Client: My target is a BIG2 domain-containing protein from Lactobacillales, possibly a single domain of it: MQRQAKIGSSGEVISPESVALNKTTLSLVVGSTETLVATILPANATNKNVTWSSSDSTIATVDTKGKVVAVKAGTTEITVNTVDGNKSAKCTLTVNEL

The starting design is an 85-residue minibinder: SEARLRRNFQILADSAKSGKAEIEADGDKADDFLWHMEGVLRIFRKKGFPSGDISDAVRQFKAAEAVDDKLAVAQKFIDILEAMA

Here is the predicted structure of the unmutated complex.
Amino acid sequence: MQRQAKIGSSGEVISPESVALNKTTLSLVVGSTETLVATILPANATNKNVTWSSSDSTIATVDTKGKVVAVKAGTTEITVNTVDGNKSAKCTLTVNEL
Amino acid sequence: SEARLRRNFQILADSAKSGKAEIEADGDKADDFLWHMEGVLRIFRKKGFPSGDISDAVRQFKAAEAVDDKLAVAQKFIDILEAMA
């Protein structure tokens, strides 16, 4: 058992230390989509729930699973936050018209 | 400009490559890929680009039952977009 952190005492909470996105920059064309993937460390964190936000949802929206939809040309920032501890990661998104 | 348009087709192709990789990791992501394909088809029709090959790829993707067959169609879709870039 690795350090017992995840099963030591059978109810031990392991809090996220960081979250990372598979992409920190992204370019999309209006009407296309991309799913961003969040990785939480340590991998055995007890609560891996996250929230997603877009700094300007008129440019691009993001759903609860990290699916980004490009709506309008512009630049916006997609942010993921861990529910436990509010660890954060960001992706700068540029949306182009075709 | 033509250069801008070619760059945007490459962006669409790159987005499709990411979607194909998602299916490779988890076959349940095929529905997300279909949504992307249908979005691209709608843009092509709206902008007046030739859409027959994209439309065929959408039909073939829907008809494929096996994940490997869906992946083959996803690659065809990528190839169509890259040919325009």

Where do they meet?

Consultant: Mainly along the target's strands and C-terminal tail. On binder helix 1, N8, I11 and L12 gather around target V29, while S15 and S18 hydrogen-bond to target E34. Helix 2 lies against target G31 and S32, and several hydrophobic binder residues surround target L98. These structures, and all gains, losses and ties, are computed rather than measured.

Client: How does F9H/L12N compare with the starting design in affinity?

Consultant: It is predicted to fall far short. Binder F9 and L12 both rest on target L98, with L12 also covering target V29, and the variant has no reliable placement. Polar side chains probably suit this greasy patch poorly, though either substitution could be responsible.

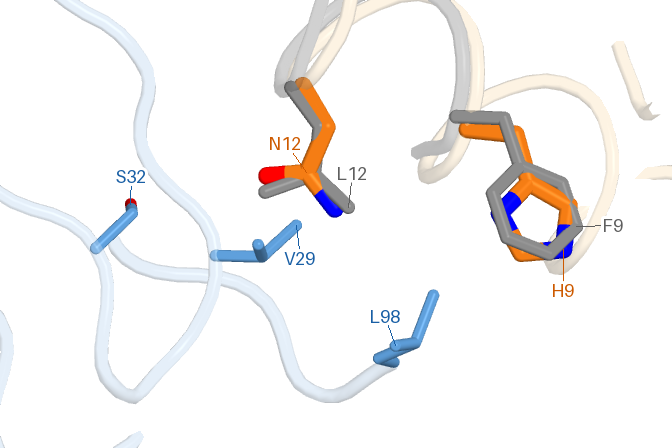
F9H/L12N near target V29, S32 and L98, with old side chains gray, new ones orange and target residues blue. Here and below, any dashes link polar atoms that lie close in one sampled model; the discussion ignores those that don't recur across predictions.

Client: Does N8D damage the interface?

Consultant: Yes, predicted binding suffers. Binder N8 touches target V29 and L98 and hydrogen-bonds to the backbone of target E97. With aspartate, the bound arrangement becomes uncertain. The shapes are similar, so the likely trouble is trading a hydrogen-bond donor for a negative charge.

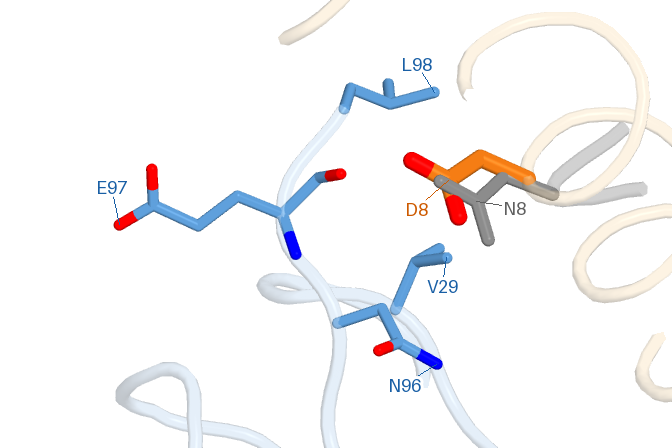
N8D near target V29, N96, E97 and L98.

Client: Does L12P hold onto the target as well as before?

Consultant: No, it is expected to hold far less well. Leucine's packing on target V29 and L98 gives way to a complex that cannot be placed confidently. Proline lacks a backbone NH and tends to break helices, so it may distort helix 1 besides removing that packing.

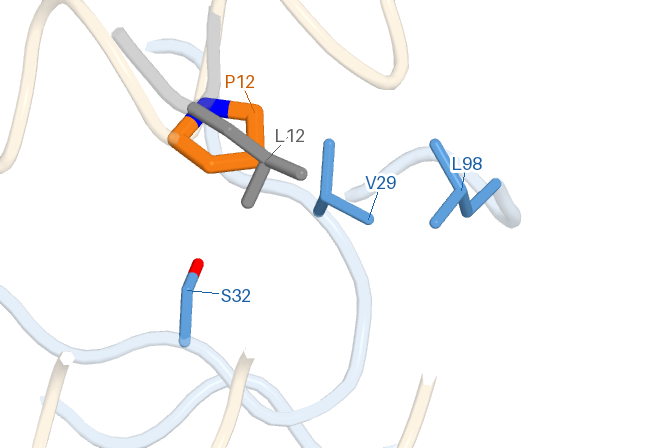
L12P laid onto the earlier design's pose, near target V29, S32 and L98.

Client: Is binding preserved, improved or reduced following S15N/K29Y?

Consultant: Improved, by prediction, making this the best design so far. Binder N15 keeps serine's hydrogen bond to target E34 and adds one to the backbone of target S27, plausibly because the longer amide can bridge the strands. Binder Y29 reaches target V37, where lysine had no lasting contact. Meanwhile binder N8 gains a bond to target N96, and binder L12 leaves target L98. The two substitutions cannot be credited separately.

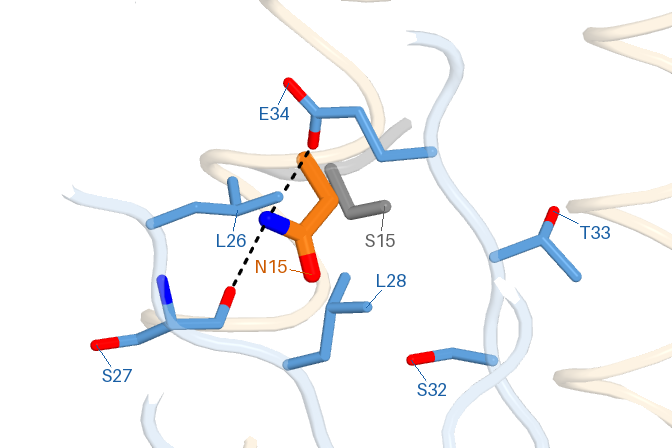
S15N near target S27, L28 and E34.

Client: How does adding I11H compare with that design?

Consultant: Its computed affinity falls far below it. Binder I11 lies across target S27, L28 and V29, whereas histidine leaves no dependable binding mode. I infer that this strand needs an aliphatic partner, which a flat, polar ring replaces badly.

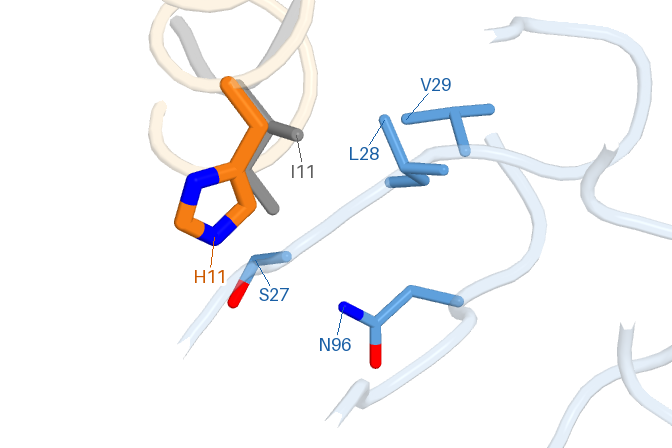
I11H near target S27, L28, V29 and N96.

Client: Can you tell me whether N8V harms the interface?

Consultant: Yes, modelled binding suffers. Valine still touches target V29 and L98 but loses the hydrogen bonds to target N96 and the E97 backbone. Together with N8D, this suggests that the neutral amide supplies something packing alone cannot.

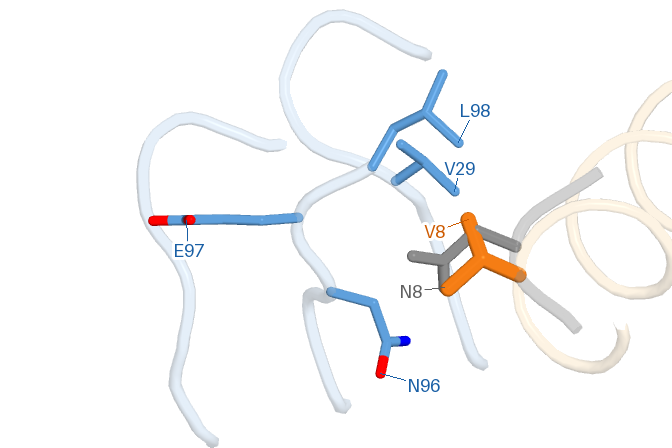
N8V near target V29, N96, E97 and L98.

Client: Does I11V/N15F grip the target as well?

Consultant: No, its predicted grip is far weaker. Binder I11 covers target S27 to V29 and binder N15 bonds to target S27 and E34, but the variant's contacts are too uncertain to describe. Valine is shorter, and phenylalanine is bulky and cannot make those bonds. Either could explain the loss.

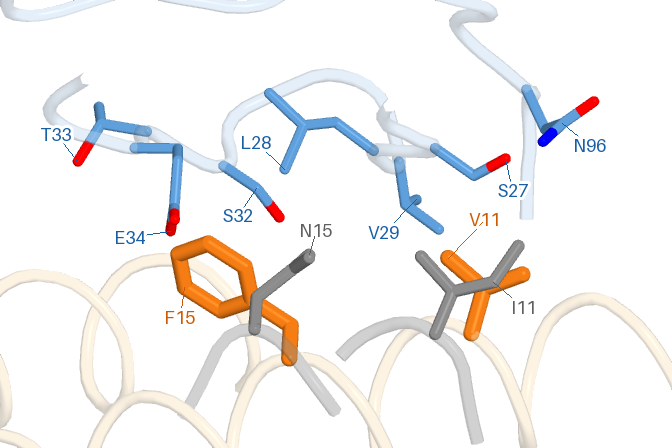
I11V/N15F near target S27, L28, V29 and E34.

Client: Does L5V/F9I/W35D preserve, improve or reduce binding?

Consultant: It greatly improves predicted binding, and all three substitutions carry forward. Binder W35 leans on target T33 and K67, whereas D35 forms a salt bridge with that lysine. Binder positions 5 and 9 now only graze target L98, and binder K47 settles against it. Binder E22 gains contact with target V37 but also sits near the negative target E34. The salt bridge is an attractive explanation, though nothing isolates it.

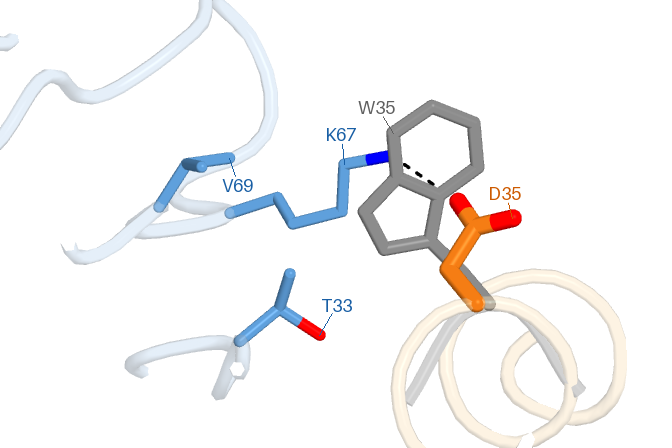
W35D near target T33, K67 and V69.

Client: How does E22N compare with the best design so far?

Consultant: It is predicted to outperform it and takes its place. Binder E22 bonds to target N22 and touches target T35 and V37; asparagine instead bonds to the backbone of target T35. Removing a negative charge beside target E34 probably relieves repulsion. Nearby, binder N15 now touches target L28, and binder S18 gains contacts with target K23 and E34, although binder Y29 leaves target V37.

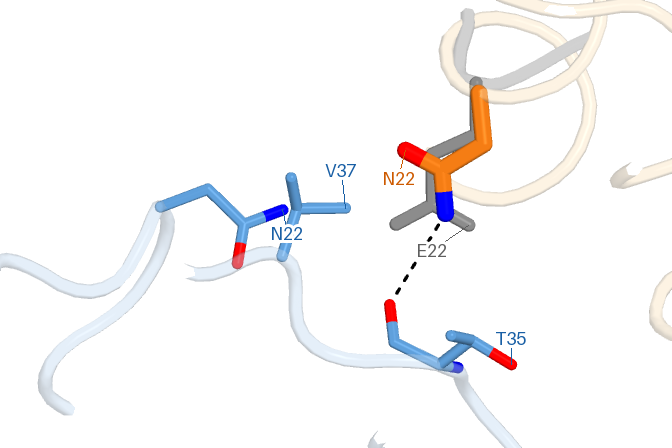
E22N near target N22, T35 and V37.

Client: Does N22Y at that same binder position damage the interface?

Consultant: Yes, binding is expected to suffer. Tyrosine bonds to the target's own N22 and touches its V37, but gives up the backbone bond to target T35. Binder S18 also loses hold of target E34. Since tyrosine is neutral too, avoiding charge seems insufficient, and a compact side chain may fit this polar cluster better.

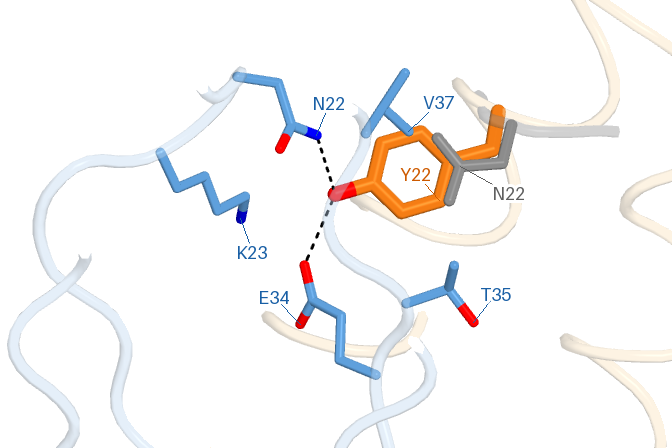
Binder N22Y near target N22, E34, T35 and V37.

Client: Does R4H/L12V/N15D still hold on as well?

Consultant: No, its modelled hold is weaker. Binder H4 keeps the backbone bond to target E97, and binder V12 still meets target V29. Binder D15, however, loses asparagine's bonds to target S27 and E34 and hardly reaches the surface. A carboxylate beside that glutamate is my main suspect, though the other substitutions may contribute.

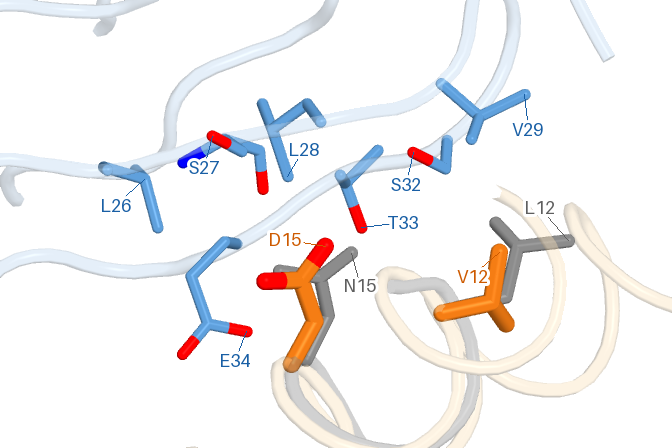
L12V/N15D near target S27, L28, V29 and E34.

Client: Is binding kept, strengthened or weakened with S18H/Y29I/H36W?

Consultant: Greatly weakened, in the prediction. Binder H18 keeps the bonds to target K23 and E34, and binder W36 keeps the backbone bond to target T33. Binder I29 loses tyrosine's contact with target T35, while binder N8 slips from target V29 and N96. Larger rings might shift the helices, but the contacts do not fully explain such a drop.

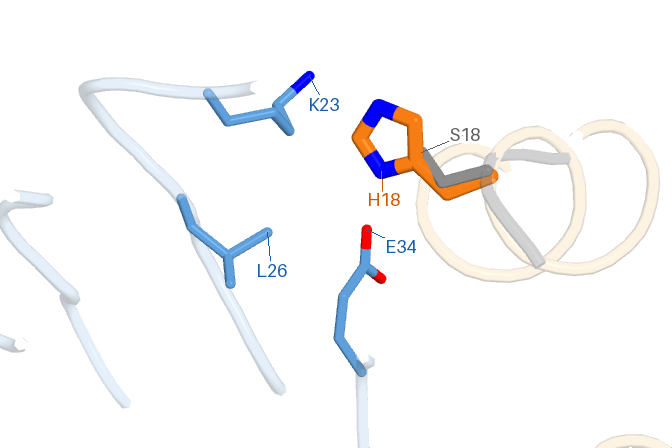
S18H near target K23, L26 and E34.

Client: How does H36F/F49L measure up in affinity?

Consultant: It is predicted to match the best design so far closely, and is not carried forward. Binder F36 loses histidine's backbone bond to target T33 and only skims the strand, while binder L49 draws back from target L98. Binder Y29 and I43 pick up target V37 and S32, respectively. The original contacts may be dispensable, or these gains may compensate.

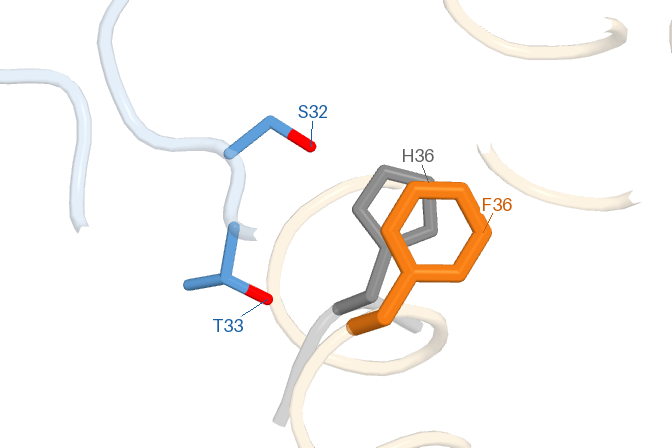
H36F near target S32 and T33.

Client: Would K47L/F49L hurt the interface?

Consultant: No, computed binding holds about level, so the best design so far stays. Both positions let go of target L98, including lysine's bond to its backbone. Binder R4 gains a bond to that backbone and a salt bridge with target E97, which may offset the loss.

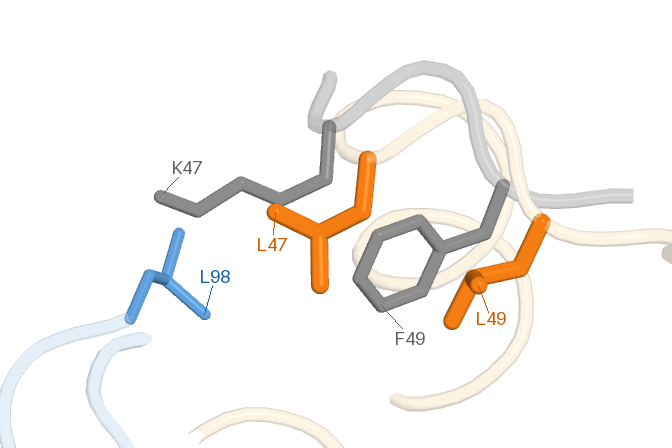
K47L/F49L near target L98.

Client: Does R4I/D32N/G39L keep as firm a hold?

Consultant: No, it is predicted to hold less well. Binder I4 loses arginine's backbone bond to target E97. Binder N32 keeps the bond to target T35 but leaves target K67, perhaps for lack of a negative charge. Binder L39 covers target G31 to T33, which glycine scarcely reached, so added packing does not rescue this combination.

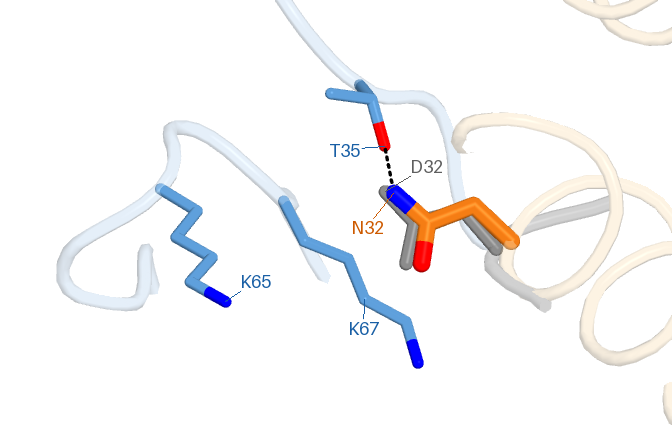
D32N near target T35, K65 and K67.

Client: Is binding preserved, improved or reduced following L12R/D32N?

Consultant: Sharply reduced, by prediction. Binder L12 normally rests on target V29, and binder D32 meets target T35 and K67, but this variant finds no convincing placement. The previous design keeps a defined interface with D32N, so suspicion falls on placing a long, charged arginine against a hydrophobic patch.

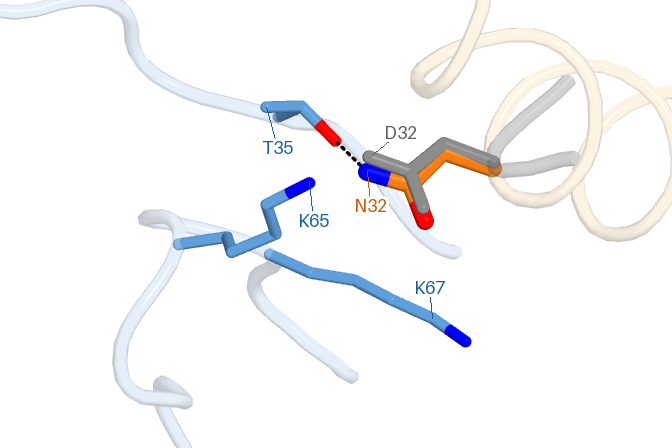
D32N near target T35, K65 and K67.

Client: Which design comes out best overall?

Consultant: The one carrying L5V/F9I/S15N/E22N/K29Y/W35D. It is predicted to bind far better than the start, with a confidently modelled interface: SEARVRRNIQILADNAKSGKANIEADGDYADDFLDHMEGVLRIFRKKGFPSGDISDAVRQFKAAEAVDDKLAVAQKFIDILEAMA

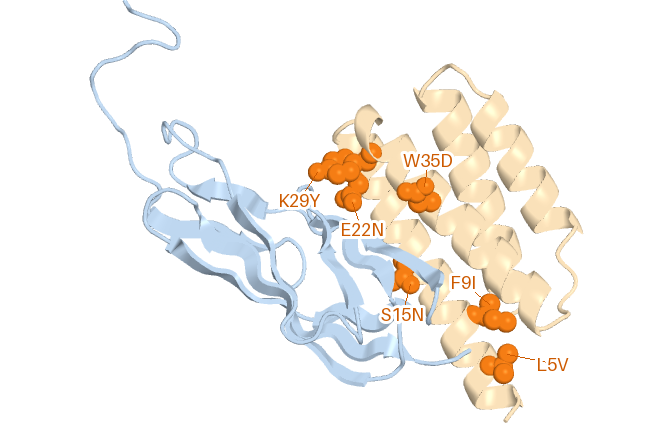
The whole final complex, with the target pale blue, the binder pale orange and side chains differing from the start as orange spheres.

Client: What does this target want from a binder?

Consultant: The predictions favor a hydrophobic center on helix 1, with binder I11 and L12 over the target strand from S27 to V29. Around it they favor compact, neutral hydrogen-bonding side chains: binder N8 for target N96 and E97, binder N15 for target S27 and E34, binder S18 for target K23 and E34, and binder N22 for the target T35 backbone.

On helix 2 they favor acidic binder D35, and possibly D32, beside target K67, although that evidence comes from combined substitutions. Binder I43, K47 and F49 cover target L98, but the latter two tolerate leucine together.

They argue against proline or polar residues in the hydrophobic center, against losing the amide at binder position 8, and against negative charges or bulky rings facing target E34.